Side-chain swaps in a minibinder against YaaA

An aspartate on a strand, flanked in sequence by a glycine and a valine, marked the binding site on the S4 domain-containing protein YaaA from Bacillota. The binder was a helical miniprotein of 90 residues. All structures and binding outcomes here were computed by a model, not measured.

Target sequence: MHEPEKIHIETDYILLGQFIKLLNVLDSGGMVKAFLQDRGVLVNSEPEHRRGRKLYPGDVIKMEDIGTYVVTRD

Starting binder sequence: SEQFRELRKALRLLRKRVKDDDDRYHISRAFSQYEDGVDPKKLKKSLKRLRKRMKKVDKKAAEVFEILEKALERGDDKAAVFKELVRVLQ

A model of the two together, with the target as the first chain:
């Protein structure tokens, strides 16, 4: 069974733009940034293009052909 | 995929019945967590809270979460579950 990749945050939330920046560091390539601008991502199964969207623990982020992620805060 | 397509259809129909923004956020998140298998123990608690909340909002919305609670416990095929939700909401 394929589980979403857990992305841990230390704060109550992060902005989608900050999340993308974090993934670019991990993934090294900048392709994630381009997806937001061109196609957007799915936040909880809804399209989102805004870098200012707040992401909270438990939110599910899906990026076509890249992966599925869940925000966590232990 | 067929599973995701049915999820989006069910979610769209449910959001027509539920207008509160906080309720809509939690509904969408619960659907996504269910589809992707995110933290089933916490999800079980969330589905129960949503069912109780939806009883105050819309009877069919409450039925949706009752179905999801049972489906999570039984490990039902998710595409079939979302198709059932669509049928209930139509």
């Amino acid at each position: 069974m394929h589980e979403p990749e857990k992305i841990h945050i230390e704060t109550d939330y992060i902005l989608l733009g900050q999340f993308i920046k974090l993934l670019n560091v991990l993934d090294s390539g900048g392709m994630v940034k381009a997806f937001l601008q061109d196609r957007g991502v799915l936040v909880n199964s809804e399209p989102e293009h805004r870098r200012g969207r707040k992401l909270y623990p438990g939110d599910v982020i899906k990026m076509e052909d890249i992966g599925t992620y869940v925000v966590t805060r232990d | 995929s067929e599973q995701f397509r049915e999820l989006r259809k069910a979610l769209r129909l449910l959001r027509k019945r539920v207008k509160d923004d906080d309720d809509r956020y939690h509904i969408s998140r619960a659907f996504s967590q269910y589809e992707d298998g995110v933290d089933p123990k916490k999800l079980k608690k969330s589905l129960k809270r949503l069912r109780k909340r939806m009883k105050k909002v819309d009877k069919k919305a409450a039925e949706v979460f009752e179905i999801l609670e049972k489906a999570l416990e039984r490990g039902d095929d998710k595409a079939a579950v979302f198709k059932e939700l669509v049928r209930v909401l139509q």

That aspartate, D59, faced helix 2 of the binder, while helix 1 reached target L42 and E46. Each candidate was made from and compared with the working design, the best one so far, and its swaps were carried forward only if it ranked better.

The first candidate combined R15K and S32M. On helix 1, R15 had formed a salt bridge with target E46. On helix 2, S32 had hydrogen-bonded to target N44 and S45 and rested against V60. The pair ranked worse. The model could not place it reliably, and although methionine may have crowded a small polar site, neither swap was isolated.

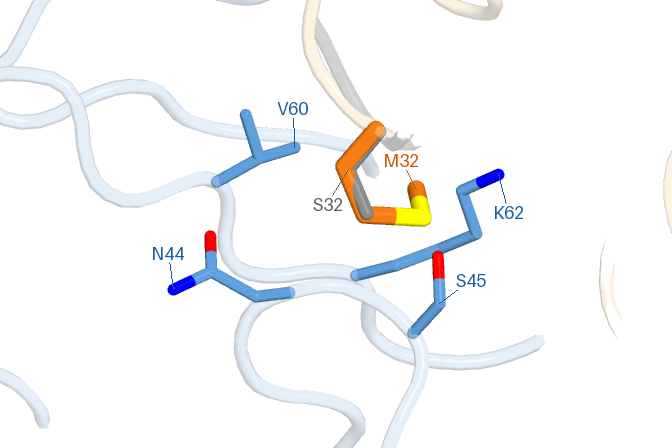
S32M overlaid on the earlier pose, with the old side chain gray, the new one orange and target N44, S45, V60 and K62 blue. Only one of the repeated predictions is pictured each time, with dashes for its possible hydrogen bonds; the discussion ignores those that don't recur across predictions.

S28Q lengthened a helix 2 serine that lay against target N44 and hydrogen-bonded to E46. Predicted affinity was lower. No dependable arrangement emerged, perhaps because glutamine could not stand in for a short hydroxyl held close to the helix.

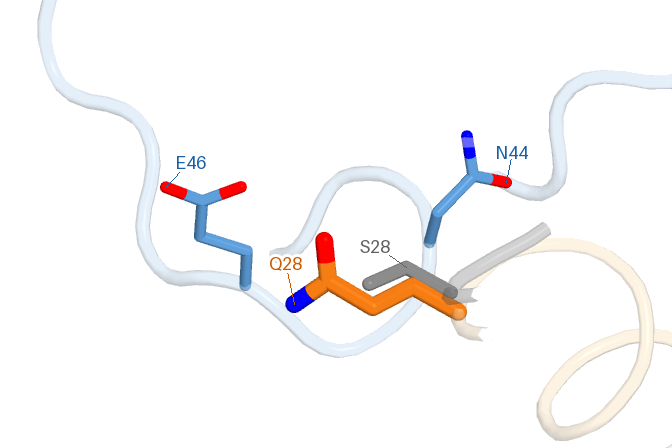
S28Q beside target N44 and E46.

L7K and R29M came together. L7 on helix 1 had only grazed target S45, whereas R29 on helix 2 had lain across N44, G58 and D59, forming a salt bridge with D59 and a hydrogen bond to the P57 backbone. This candidate was less likely to bind, by the model. Its placement was uncertain. Losing arginine's polar contacts was a plausible cause, though L7K may have contributed.

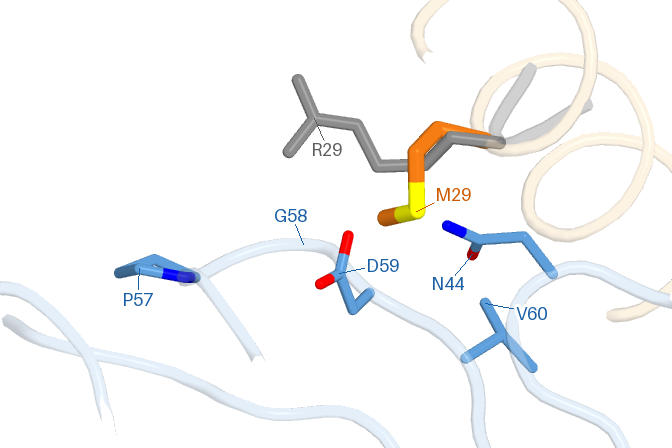
R29M overlaid on the earlier pose, near target N44, P57, G58 and D59.

R15N put a short, neutral amide in place of the arginine paired with target E46. The swap was predicted to boost binding greatly, and it entered the working design. N15 made no lasting target contact, but binder F4 now met target S45 and binder R8 hydrogen-bonded to the S45 backbone. Meanwhile, binder S28 lost its bond to E46, and S32 its bonds to the target backbone. Removing the long side chain may have let helix 1 settle closer to S45.

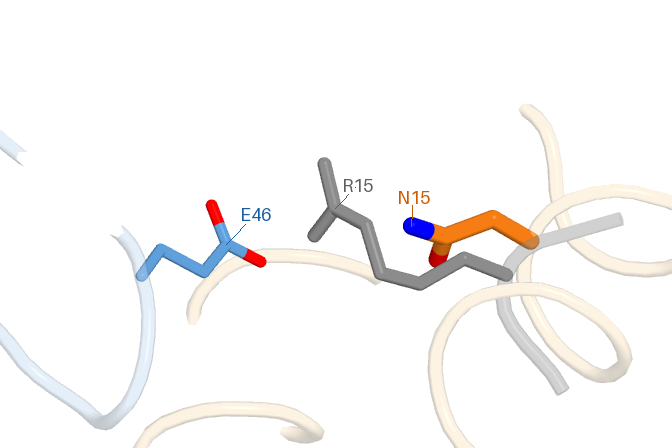
R15N beside target E46.

The next candidate joined R8H, at the helix 1 arginine bonded to the target S45 backbone, with S28L, at a serine now only brushing target N44 and E46. It ranked far worse. The model found no convincing complex. Histidine's shorter reach or the loss of serine's hydroxyl could have been responsible.

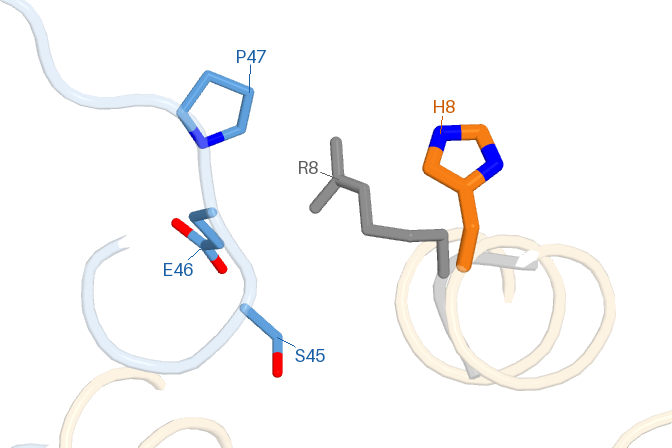
R8H overlaid on the earlier pose, near target S45, E46 and P47.

S28A removed just the hydroxyl from the serine skimming target N44 and E46. Predicted affinity was much lower. Alanine kept those faint contacts, and binder S32 regained its bonds to the N44 and S45 backbone, so the contacts did not explain the drop.

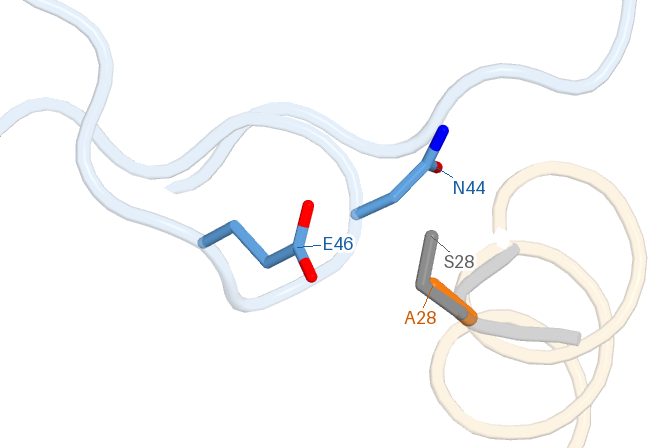
S28A beside target N44 and E46.

R29Q placed a neutral amide where arginine had paired with target D59, bonded to the P57 backbone and lain across N44 and G58. The result ranked far below the working design. The model settled on no trustworthy placement. Glutamine could still form hydrogen bonds, but it had no charge to offer D59 and probably lacked the reach to span these residues.

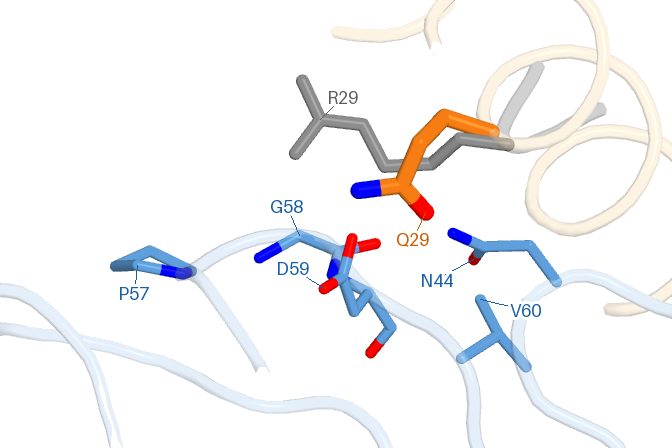
R29Q overlaid on the earlier pose, near target N44, P57, G58 and D59.

V38F enlarged a binder loop residue that sat against target P4 and V70. The model made this candidate much less likely to bind. Phenylalanine retained V70 but lost P4, suggesting that the rigid ring fitted this nonpolar patch less well than compact valine.

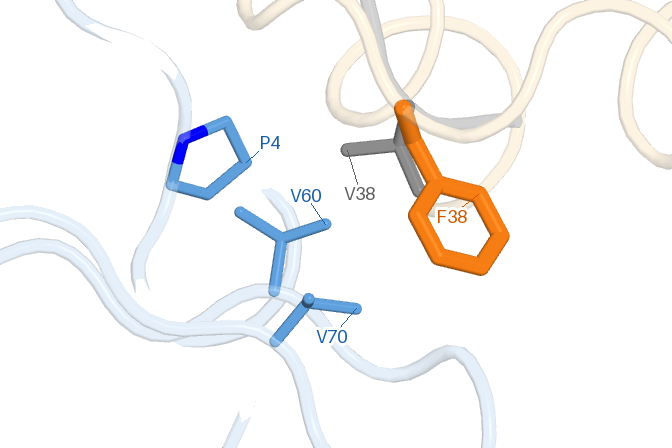
V38F among target P4, V60 and V70.

F4K replaced the helix 1 ring resting on target L42 and S45 with a charged chain. It was predicted to diminish binding sharply. No reliable placement remained, and lysine was probably a poor substitute for phenylalanine against the hydrophobic L42.

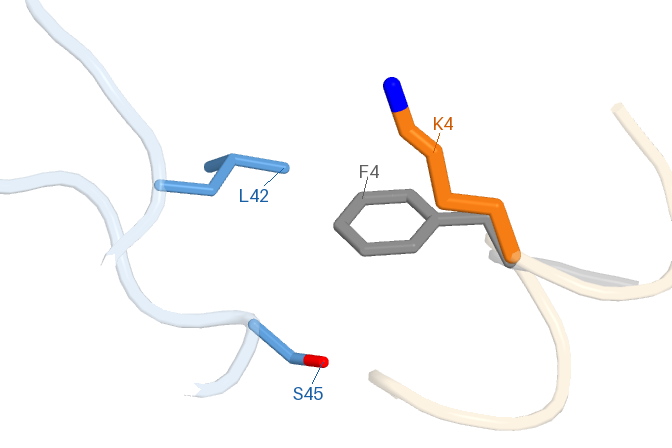
F4K beside target L42 and S45.

L7V shortened a helix 1 leucine in marginal contact with target S45. The candidate ranked worse. Valine made the same light contact, leaving no explanation at the interface, although its weaker preference for helices may have mattered.

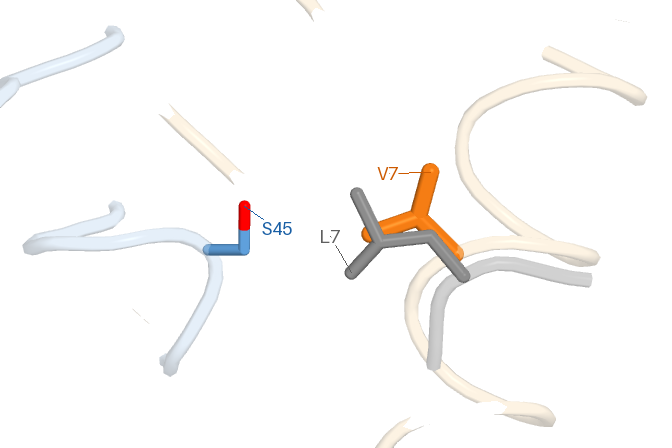
L7V beside target S45.

R29K and D36K changed two salt-bridging residues on helix 2, the partners of target D59 and K62 respectively. Together they gave far lower predicted affinity. The binding geometry was unresolved. Lysine at 29 kept the charge but lacked arginine's broad hydrogen-bonding group, while lysine at 36 may have repelled K62, and the effects could not be separated.

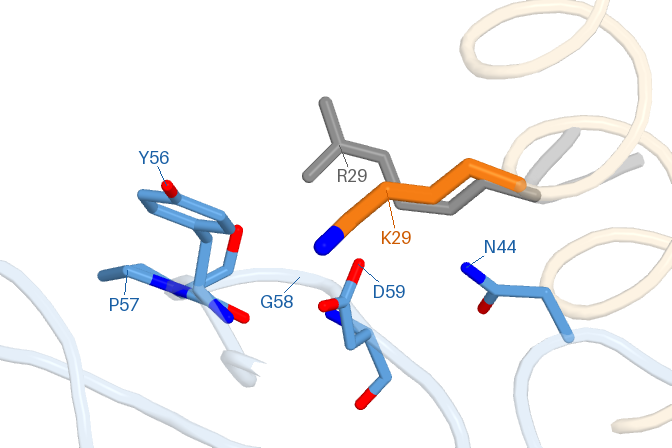
R29K overlaid on the earlier pose, near target N44, Y56, P57, G58 and D59.

V38W brought tryptophan to the loop position where valine touched target P4 and V70. The swap was predicted to diminish binding. Tryptophan held both contacts and added target G58, while binder S32 recovered its bonds to the N44 and S45 backbone. These gains did not account for the result, though a large ring may again have been awkward for the loop to accommodate.

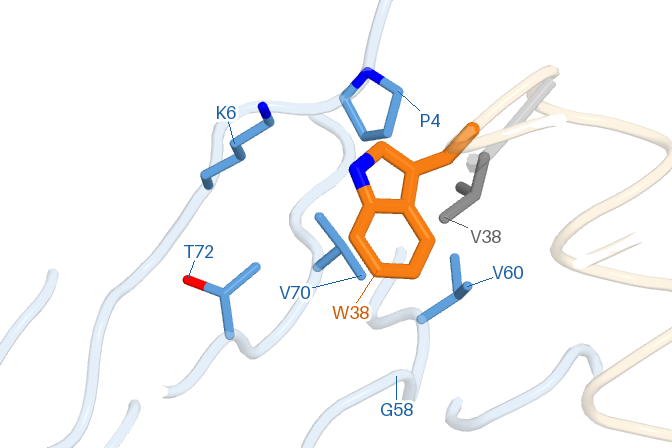
V38W among target P4, G58, V60 and V70.

Q33M exchanged a helix 2 glutamine, hydrogen-bonded to the backbone of target G58, for a nonpolar chain of similar length. By the model, binding became much less likely. The binder could not be positioned with any certainty. With size little changed, the missing amide and its backbone bond were the likely cause.

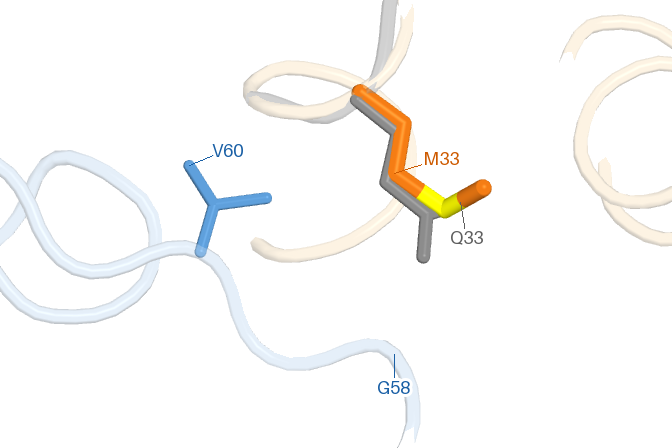
Q33M overlaid on the earlier pose, near target G58 and V60.

Y25L substituted leucine for the helix 2 tyrosine that both leaned on target D59 and hydrogen-bonded to it. This candidate ranked much worse. It yielded no credible complex, possibly because leucine set a purely nonpolar group beside a carboxylate that had been accepting a hydrogen bond.

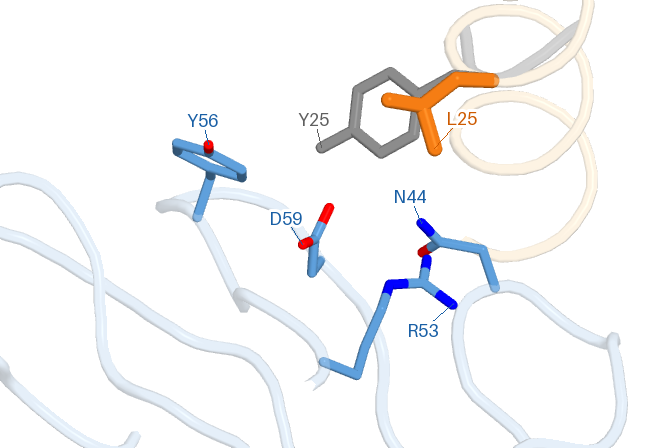
Y25L overlaid on the earlier pose, near target N44, R53, Y56 and D59.

E35M put methionine in place of the helix 2 glutamate that formed a salt bridge with target K62. Predicted affinity was far lower. The model gave no firm orientation for the binder. The uncharged side chain could not pair with the lysine, and the neighboring binder D36 apparently did not make up for it.

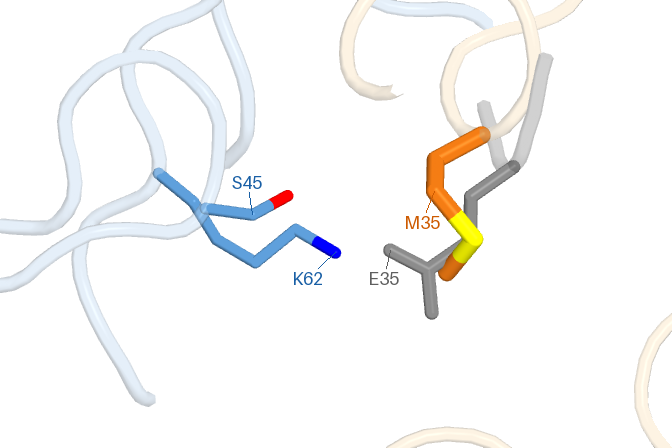
E35M overlaid on the earlier pose, near target S45 and K62.

S32T and D36G were made together on helix 2. S32 had rested against target N44 and V60 and hydrogen-bonded to S45, while D36 had paired with K62. The candidate ranked better, and both swaps joined the working design. Threonine kept serine's contacts and added bonds to the N44 and S45 backbone, whereas glycine only grazed target E3 and P4. Both salt bridges to K62, from binder positions 35 and 36, were gone, as was the contact of binder V38 with target V70. Threonine's methyl group may have steadied its hydroxyl, or removing aspartate may have relieved a partly nonpolar patch of a charge, but neither swap was tested alone.

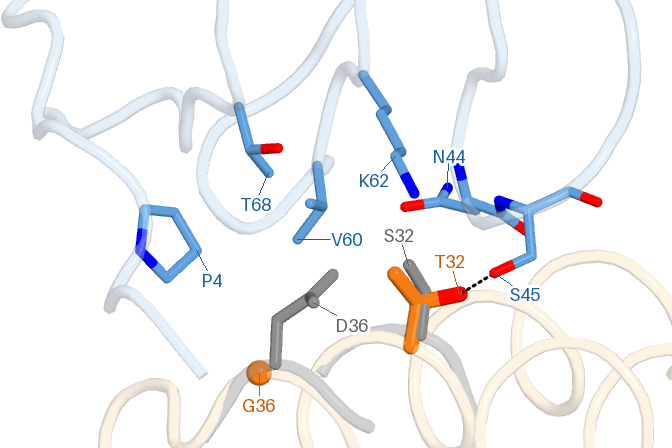
S32T and D36G among target P4, N44, S45, V60 and K62.

R8T shortened the helix 1 arginine, which by now lay against target S45, bonded to its backbone and formed a salt bridge with E46. The swap was predicted to diminish binding greatly. No well-defined complex resulted. Threonine was uncharged and probably too short to reach either partner.

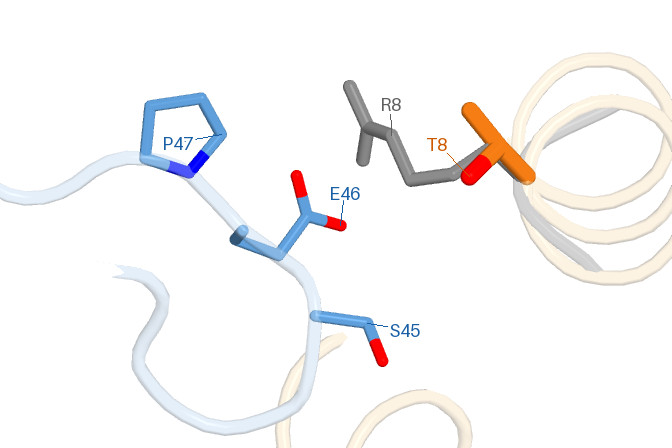
R8T overlaid on the earlier pose, near target S45, E46 and P47.

G36V added a branched, nonpolar side chain where glycine had made only faint contact with target E3 and P4. Predicted affinity was higher, and this candidate became the working design. Valine nestled against target P4 and V60, and binder E35 regained its salt bridge with K62. Position 36 thus appeared well suited to covering the nonpolar patch, leaving the lysine to its acidic neighbor.

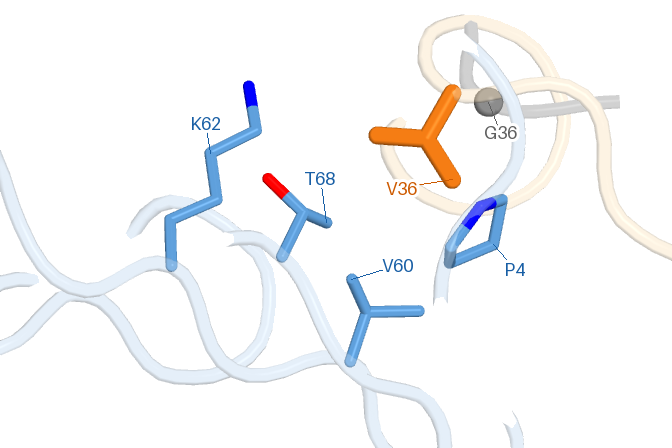
G36V among target P4, V60, K62 and T68.

Y25H put a smaller, polar ring in place of the tyrosine that lay against target D59 and hydrogen-bonded to it. The candidate ranked worse. Histidine merely brushed target N44, R53 and D59, and the hydrogen bond was lost. Taken with the leucine result, this suggested that the position needed both tyrosine's length and its hydroxyl.

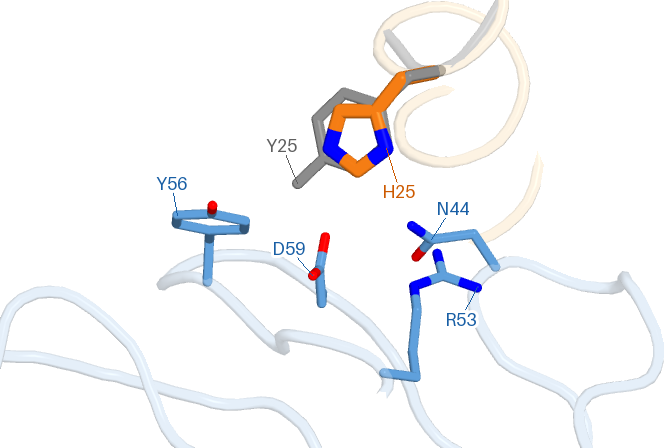
Y25H beside target N44, R53, Y56 and D59.

The best design overall carried R15N, S32T and D36V, the last reached by way of glycine. It ranked far better than the starting binder, and the model was confident in its interface.

Final binder sequence: SEQFRELRKALRLLNKRVKDDDDRYHISRAFTQYEVGVDPKKLKKSLKRLRKRMKKVDKKAAEVFEILEKALERGDDKAAVFKELVRVLQ

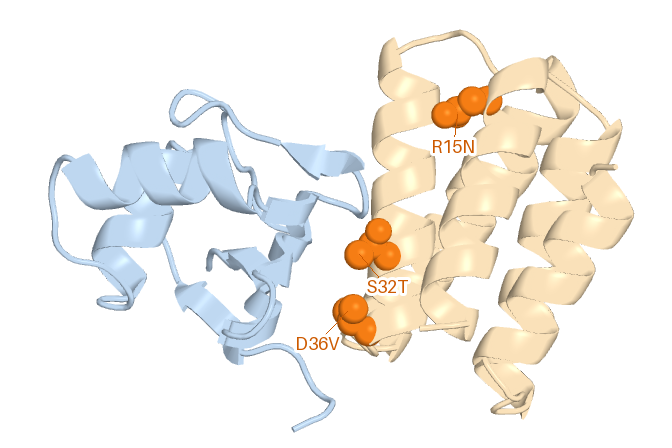
The whole final complex, with the target pale blue, the binder pale orange and the side chains that differ from the start as orange spheres.

The predictions favored a binder whose helix 2 met target D59 and the nearby backbone with specific polar groups: tyrosine at 25 and arginine at 29 for the aspartate, and glutamine at 33 for the G58 backbone. Along the same helix, the best design used a small hydroxyl-bearing residue, threonine, at 32 against target N44, S45 and V60, and glutamate at 35 opposite K62. Compact nonpolar side chains, valines at 36 and 38, suited the patch formed by target P4, V60 and V70. On helix 1, the predictions favored phenylalanine at 4 against target L42, arginine at 8 reaching S45 and E46, and a short, neutral asparagine over arginine at 15.

The predictions went against aromatic rings at binder position 38, lysine at 4, shorter side chains at 8, 25 and 29, and methionine in place of the polar groups at 33 and 35. Binder L7 and S28 were best left alone despite their light contacts. A salt bridge was not in itself a reason to keep a residue, since the best design retained those from positions 29 and 35 but did without the original ones from 15 and 36.